# Side-chain swaps in a minibinder against protein-L-isoaspartate O-methyltransferase

The target is protein-L-isoaspartate(D-aspartate) O-methyltransferase from Pseudomonadota.

Target sequence: MANRTRVNLASFEGISVIHGDATSAELPAADLIYVNAGVVMPPISWLQALRPEGRIIVPWQASDRIGLAVLITRTEHGYSARALMPAWFIPCIGASDPEQCSKVPTVGGARSIRSVWLTQDRSPDETAVAIYRDLWFSNADVPQG

Starting binder sequence: MEEIDLEEVSGKSIESAIEELNKKYEEKGDEVFLRGIELESKKTAKIYLKVNDKLKAYRVRLN

Modelled complex:
Amino acid sequence: MANRTRVNLASFEGISVIHGDATSAELPAADLIYVNAGVVMPPISWLQALRPEGRIIVPWQASDRIGLAVLITRTEHGYSARALMPAWFIPCIGASDPEQCSKVPTVGGARSIRSVWLTQDRSPDETAVAIYRDLWFSNADVPQG
Amino acid sequence: MEEIDLEEVSGKSIESAIEELNKKYEEKGDEVFLRGIELESKKTAKIYLKVNDKLKAYRVRLN
Repeated sequence: MANRTRVNLASFEGISVIHGDATSAELPAADLIYVNAGVVMPPISWLQALRPEGRIIVPWQASDRIGLAVLITRTEHGYSARALMPAWFIPCIGASDPEQCSKVPTVGGARSIRSVWLTQDRSPDETAVAIYRDLWFSNADVPQG
Repeated sequence: MEEIDLEEVSGKSIESAIEELNKKYEEKGDEVFLRGIELESKKTAKIYLKVNDKLKAYRVRLN
């Protein structure tokens, strides 16, 4: 069918709402992103679309046993993160490839996240909770300076 | 899905409403999942939760 009004991504006034596979779409710069699709890891392009102090809520479905709504905030010194509550959504096809994961979080580890890092900016260290090719989650706070 | 219960939650943001609702149900010992976030307007959104296998909806007034 023609997709003249497809709404995998809806955006207005710095707010984006994702309803499915928007991993191939170029996201506009956003203050707020709400994701209604489950991901094994958030695509880095979604994090990079955040304006300074912008926030994203994304269902992080790291395994069959782990599904958490995670709040990620872009700060001057990194991306802070925290788990908000359990979440189970239909998987985002473009963001559901488990082959990228070299360290699968434990349930307790996933709930303890405090930050997320692009691997190009900071290599995983002993605080890592989950490690993917291009990003990793840490249980340590974003540094203040 | 079955009948949706609709309630209002006074919050400044979706994330604060989510945290408040999660705490409410965890303190009761309920099993709760986030199942959806819909933006209705600049000032209102809906949060969908599954609570003990029952779908519930909450309207959040945004500030």

All structures and effects on binding come from a predictive model and its assessment of the interface, not from measurement.

## Step 1: E3G+G36Q

Binder Glu3 sits in a loop with no steady target contact, while Gly36, in strand 2, grazes target Asn36 and Phe89. The modelled interaction gets stronger, and the variant becomes the parent sequence. Neither new residue adds a contact. Elsewhere, binder Glu15 gains target Leu84 and binder Ile37 gains target Ile57, while binder Leu34 and Lys42 lose target Met85 and Glu13, respectively. A subtle reseating of the binder may explain the gain.

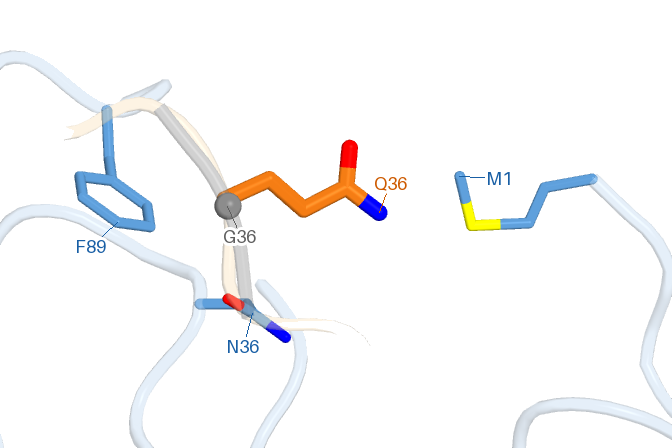
G36Q near target Met1, Asn36 and Phe89, with the old residue in gray, the new one in orange and the target's residues in blue. Only one of the repeated predictions is pictured each time, with dashes for its possible hydrogen bonds; a bond that most other predictions lack is treated as absent in the text.

## Step 2: V9M+I14V

Binder Val9, in strand 1, has no stable partner on the target; Ile14, in the helix, rests against target Tyr34 and Ile57. The variant ranks about level with the parent sequence and is not kept. Val14 reaches both of the same residues, which suggests that a smaller branched side chain is enough for this hydrophobic patch.

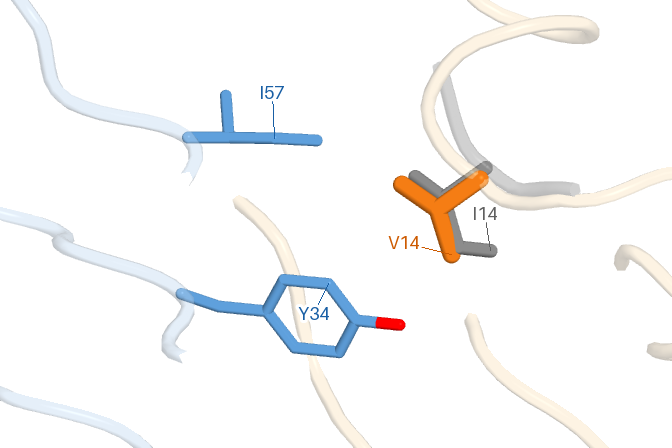
I14V beside target Tyr34 and Ile57.

## Step 3: E15D+L49F

Glu15, in the binder's helix, forms a salt bridge with target Arg55 and lies against it, Leu71 and Leu84. Binder Leu49, in strand 3, meets target Met85. The pair ranks lower. Asp15 keeps the bridge and Leu71 but trades Leu84 for target Ile57, and Phe49 stays on Met85. Either the shorter acid or the bulkier ring could disturb the fit.

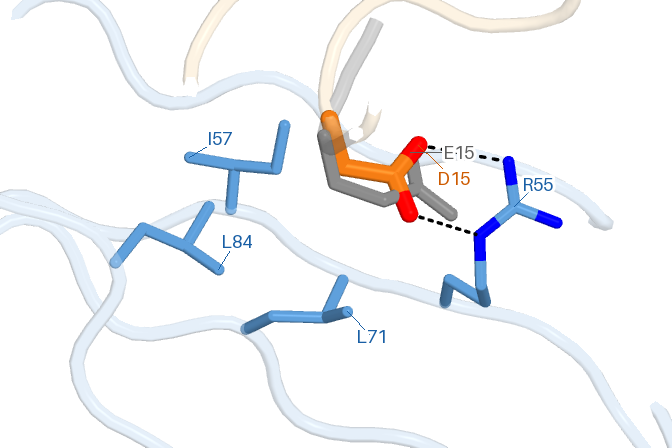
E15D among target Arg55, Ile57, Leu71 and Leu84.

## Step 4: N22R+E40Q

The binder's helical Asn22 contacts target Met85, and its strand 2 residue Glu40 brushes target Phe12. By the model, this variant is less likely to bind. Arg22 retains Met85 and adds a hydrogen bond to the backbone of target Leu84, while Gln40 makes no lasting contact. These changes do not readily explain the decline.

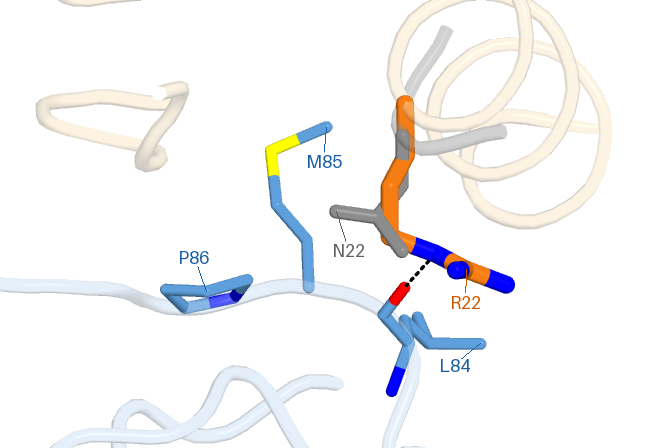
N22R alongside target Leu84, Met85 and Pro86.

## Step 5: L39F+E40D+K42L

Binder Leu39, in strand 2, nestles among target Phe12, Ile15 and Val17. Phe12 also meets the binder's loop residue Lys42 and, marginally, its Glu40. The result is inferior by the score. Phe39 keeps Val17 and reaches target Tyr34 but leaves Phe12 and Ile15. Asp40 has no steady contact, and Leu42 touches target Phe12 and Glu13. The rigid ring may fit this cluster less well than leucine.

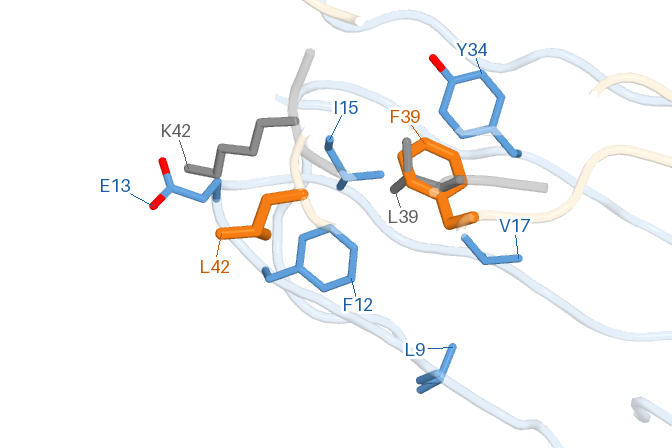
L39F+K42L with target Leu9, Phe12, Glu13, Ile15, Val17 and Tyr34.

## Step 6: E15N+L21A+R35G

Binder Glu15 pairs with target Arg55, and Leu21 on the same helix skims target Met85. Binder Arg35, in strand 2, lies against target Trp88 and hydrogen-bonds to its backbone. The modelled interaction gets much weaker. Asn15 replaces the salt bridge with a hydrogen bond, Ala21 loses touch, and Gly35 only grazes target Phe89. Binder Leu34 also loses its backbone bond to Trp88. Both the missing charge and a more flexible strand plausibly contribute.

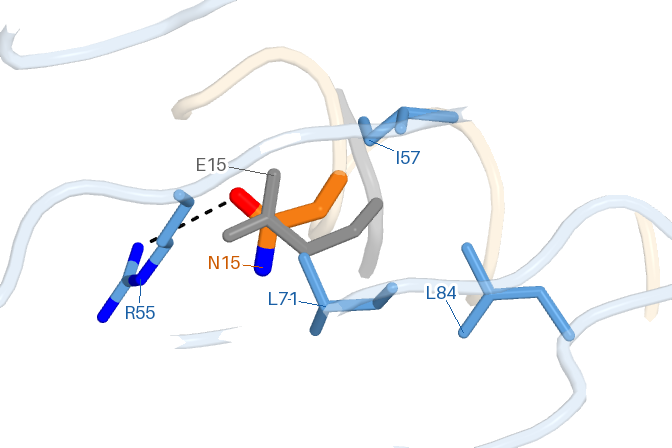
E15N facing target Arg55, Ile57, Leu71 and Leu84.

## Step 7: L21Q+E26R+Q36Y

All three binder residues make only glancing contacts: helical Leu21 and Glu26 with target Met85 and Arg111, respectively, and Gln36 with target Asn36 and Phe89. The combination ranks below the parent sequence. Gln21 disengages, although Arg26 reaches target Pro86 and Tyr36 leans on target Asn36 and hydrogen-bonds to His19. Binder Ile37 loses target Ile57, but the contacts offer no clear cause.

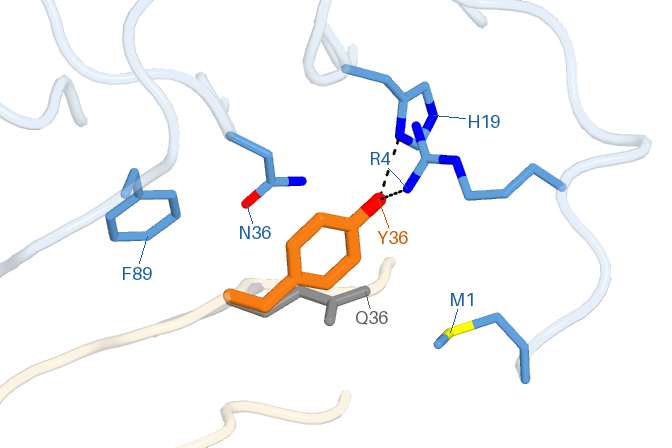
Q36Y near target Met1, Arg4, His19, Asn36 and Phe89.

## Step 8: E15M+R35I+Q36L

These swaps replace the binder's partners for target Arg55 (Glu15) and the Trp88 backbone (Arg35), along with the loosely engaged Gln36. Predicted binding weakens. Met15 lies against target Ile57 and Leu71 with no salt bridge, Ile35 merely brushes target Trp88 and Phe89, and Leu36 meets target Asn36. Hydrophobic packing apparently does not make up for the lost polar links.

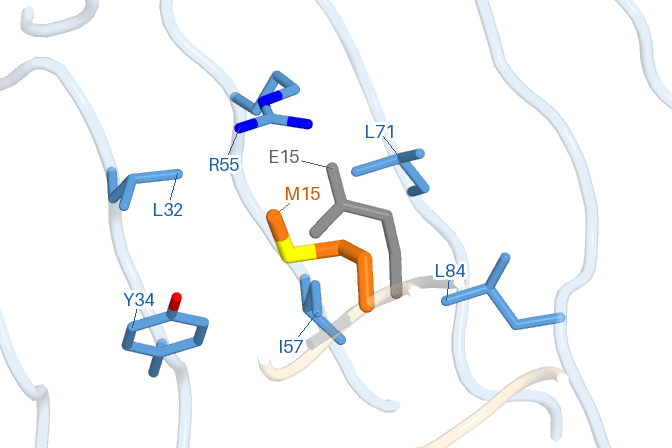
E15M among target Leu32, Tyr34, Arg55, Ile57, Leu71 and Leu84.

## Step 9: I18F+F33Y+Q36L

Binder Ile18, in the helix, covers target Leu84 and Met85. In binder strand 2, Phe33 rests on target Pro86 and Trp88, and Gln36 skims target Asn36 and Phe89. This variant ranks far lower. Phe18 adds target Ile57, Tyr33 adds Ala87 and Leu36 settles on Asn36, but binder Ile14 and Ile37 both lose Ile57. The larger residue at 18 may crowd its neighbours, though its effect is not isolated.

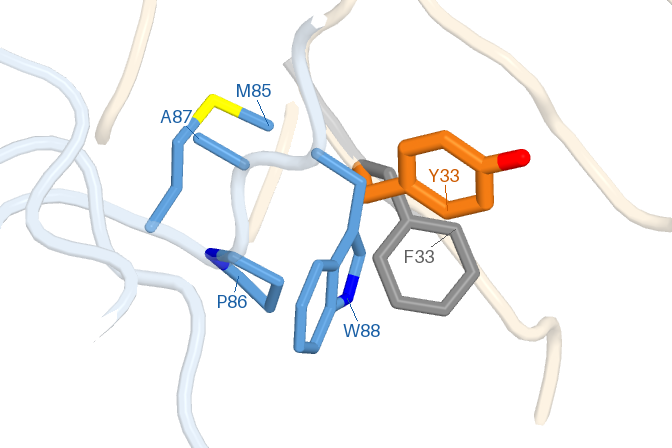
F33Y beside target Met85, Pro86, Ala87 and Trp88.

## Step 10: E15D+L21N

Both swaps fall in the binder's helix, where Glu15 bridges to target Arg55 and Leu21 lightly touches target Met85. The model finds binding much less likely. Asp15 again keeps the bridge while exchanging target Leu84 for Ile57, and Asn21 has no stable contact. Aspartate and asparagine are both poor helix formers, so a less stable helix is a possible cause.

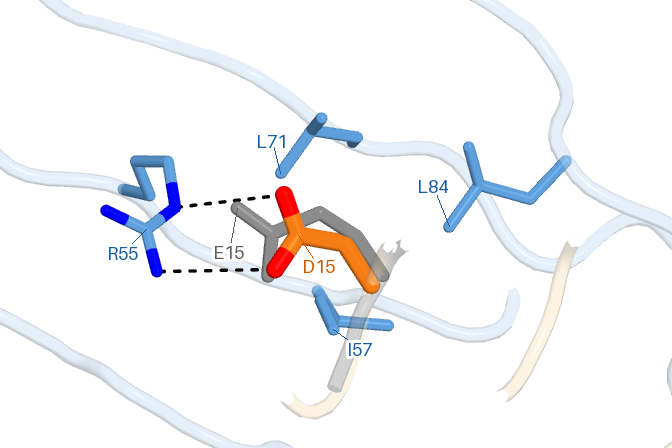
E15D with target Arg55, Ile57, Leu71 and Leu84.

## Step 11: E15D+E40P

Binder Glu15, the partner of target Arg55, now changes together with Glu40, which grazes target Phe12. By the score, the pair is greatly inferior. Asp15 holds the bridge and target Leu71 but not Leu84, and Pro40 makes no steady contact. Proline may distort strand 2, adding to any cost of the shorter acid.

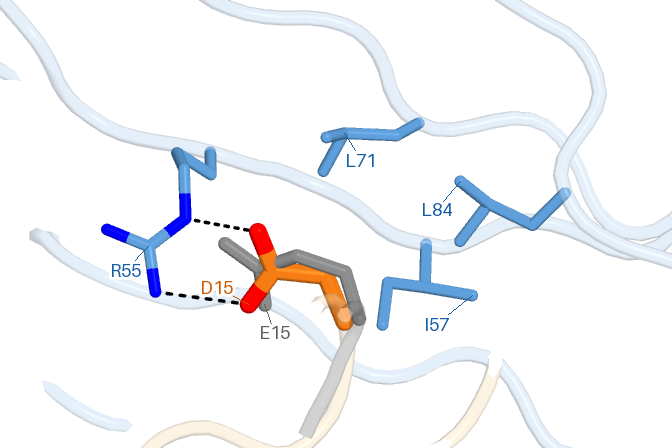
E15D next to target Arg55, Ile57, Leu71 and Leu84.

## Step 12: I14V+K42P+I47L

Binder Ile14 contacts target Tyr34 and Ile57, binder Lys42 meets target Phe12, and Ile47 in strand 3 has no regular target contact. The variant ranks higher, and all three swaps enter the parent sequence. The swapped positions keep the same contacts, while binder Phe33 gains target Ala87 and binder Leu39 gains target Tyr34. Since I14V brings no evident benefit in step 2, a stiffer loop or altered packing within the binder seems the likelier source.

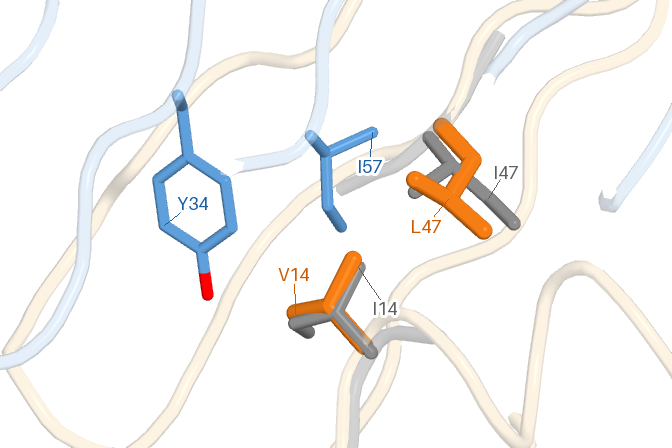
I14V+I47L, with target Tyr34 and Ile57.

## Step 13: E15K+N22Y+L39M

Binder Glu15 pairs with target Arg55, binder Asn22 touches target Met85, and binder Leu39 sits among target Phe12, Ile15, Val17 and Tyr34. The variant falls far down the ranking. The model cannot place it reliably, so its contacts are unknown. Repulsion between Lys15 and Arg55 is a reasonable suspect, although the other swaps may contribute.

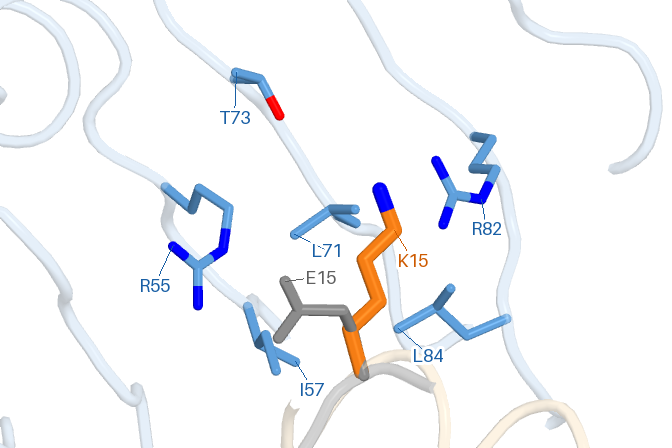
E15K laid onto the parent's pose, with target Arg55, Ile57, Leu71, Thr73, Arg82 and Leu84.

## Step 14: R35P+L49M

Binder Arg35 hydrogen-bonds to the backbone of target Trp88, and binder Leu49 lies against target Met85. The modelled interaction weakens sharply. Met49 preserves its contact, but Pro35 loses the hydrogen bond and only skims target Trp88 and Phe89. As with glycine and isoleucine here, the missing bond probably matters, and proline is also poorly suited to a strand.

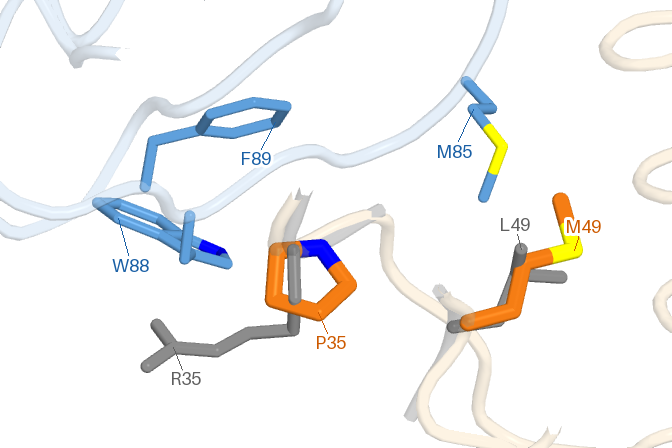
R35P+L49M near target Met85, Trp88 and Phe89.

## Step 15: L21K+I37P+L49A

Binder Ile37, in strand 2, presses against target Tyr34 and Ile57, and its backbone hydrogen-bonds to target Asn36. Binder Leu49 and, faintly, Leu21 touch target Met85. Binding becomes far less likely by the model, and no dependable arrangement of the complex emerges. Proline may disrupt the strand, while removing both leucines could loosen the binder's fold.

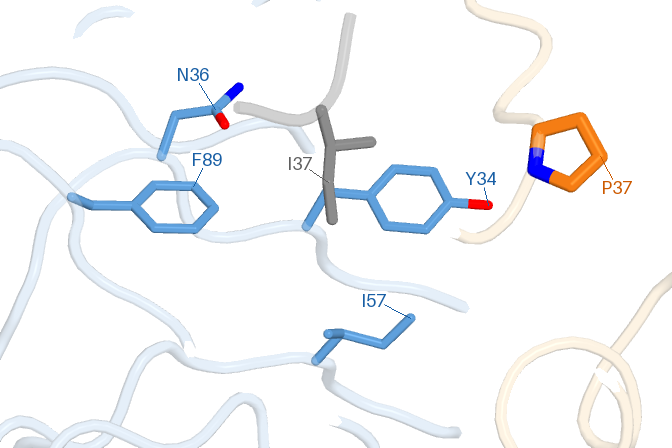
I37P laid onto the parent's pose, with target Tyr34, Asn36, Ile57 and Phe89.

## Step 16: I18V+N22V+L39F

Binder Ile18 and Asn22 share target Met85, with Ile18 also on Leu84, and binder Leu39 occupies the cluster around target Phe12. The combination is far inferior by the score. Both valines keep these contacts, but Phe39 gives up target Phe12 and Ile15, as in step 5, and binder Ile37 shifts from target Tyr34 to Phe89. An ill-fitting ring and valine's low helix preference may both count.

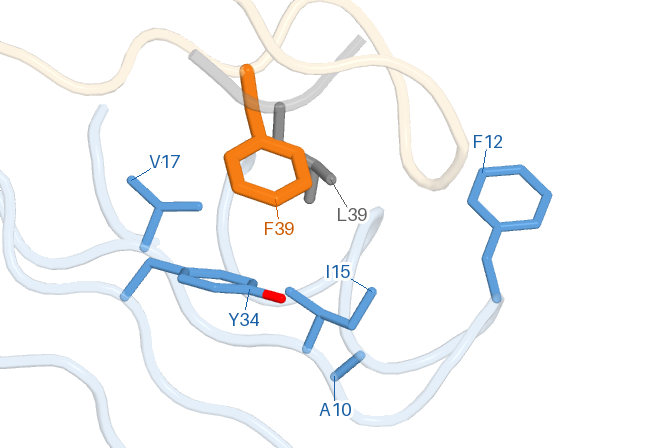
L39F among target Ala10, Phe12, Ile15, Val17 and Tyr34.

## Step 17: N22L+I37H

Binder Asn22 rests on target Met85, and binder Ile37 on target Tyr34 and Ile57, with a backbone bond to Asn36. The pair ranks much lower. All these contacts persist, and His37 adds packing against target Val35, Asn36 and Phe89, plus a hydrogen bond to the Val35 backbone. Burying a polar ring among hydrophobic groups may cost more than the extra contacts return.

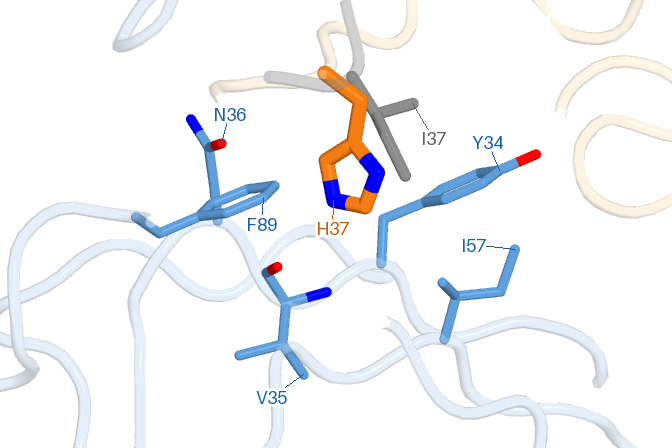
I37H with target Tyr34, Val35, Asn36, Ile57 and Phe89.

## Step 18: S16D+T44V+A57G

Binder Ser16 in the helix, Thr44 in strand 3 and Ala57 in strand 4 all lack steady target contacts. The modelled interaction gets stronger, and the swaps are carried forward. None of the new residues engages the target either, although binder Ile37 gains target Phe89. The effect is presumably indirect and cannot be assigned to one swap.

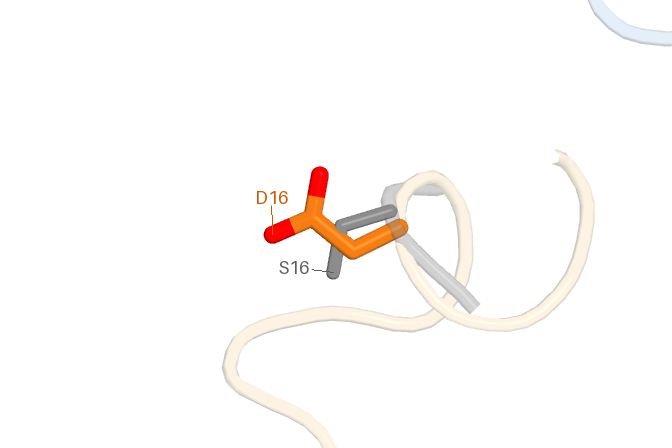
S16D, with no target residue close enough to be drawn.

## Step 19: E15D+E19L

The binder's helical Glu15 and Glu19 form salt bridges with target Arg55 and Arg82, respectively, and both touch target Leu84. The variant ranks lower than the parent sequence. Asp15 keeps its bridge but loses Leu84, while Leu19 lies against Arg82 and Leu84 without a charge to pair. Shorter reach and the lost salt bridge are both plausible causes.

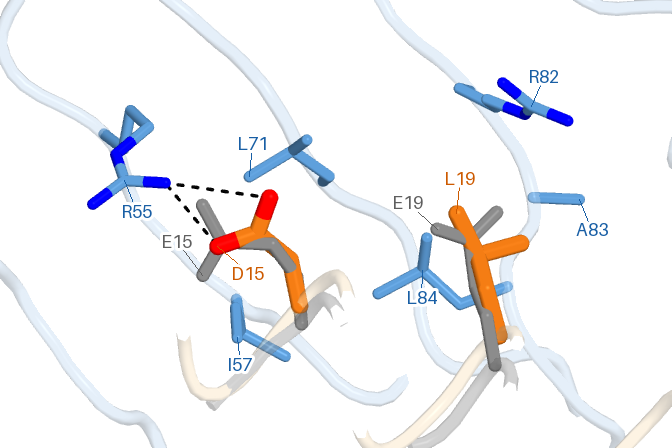
E15D+E19L beside target Arg55, Ile57, Leu71, Arg82, Ala83 and Leu84.

## The final design

The best design comes from step 18 and carries E3G+I14V+S16D+G36Q+K42P+T44V+I47L+A57G. It ranks far higher than the starting binder, and its interface is predicted with confidence.

Final binder sequence: MEGIDLEEVSGKSVEDAIEELNKKYEEKGDEVFLRQIELESPKVAKLYLKVNDKLKGYRVRLN

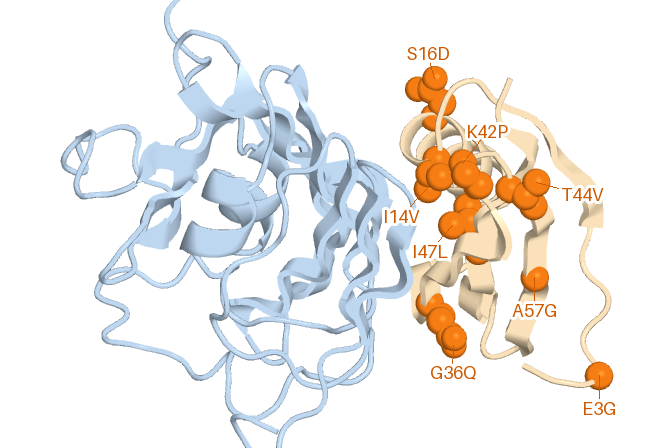
The final complex, with the target in pale blue, the binder in pale orange and side chains that differ from the start as orange spheres.

## What this target wants from a binder

The predictions favor a binder strand that pairs with the target's backbone. Binder Leu34 makes backbone hydrogen bonds with target Pro86 and Trp88, flanked by the aromatic Phe33 and by Arg35, which also bonds to Trp88. Further along, aliphatic side chains are preferred: binder Ile37 against target Tyr34 and Phe89, and binder Leu39 against target Phe12, Ile15, Val17 and Tyr34.

On the binder's helix, the predictions favor glutamates at 15 and 19, opposite target Arg55 and Arg82, with valine or isoleucine at 14 and isoleucine at 18 covering the hydrophobic surface around target Ile57. Binder Asn22, Val32 and Leu49 help enclose target Met85.

Because every step combines swaps, the cautions are inferences. Lower-ranked designs shorten, neutralize or reverse the acid at binder position 15, replace Arg35, put rings at 18, 37 or 39, or introduce proline into strand 2, although proline is accepted in the loop at 42. Extra contacts alone do not ensure stronger predicted binding. The favored designs preserve the main anchors and vary the positions around them.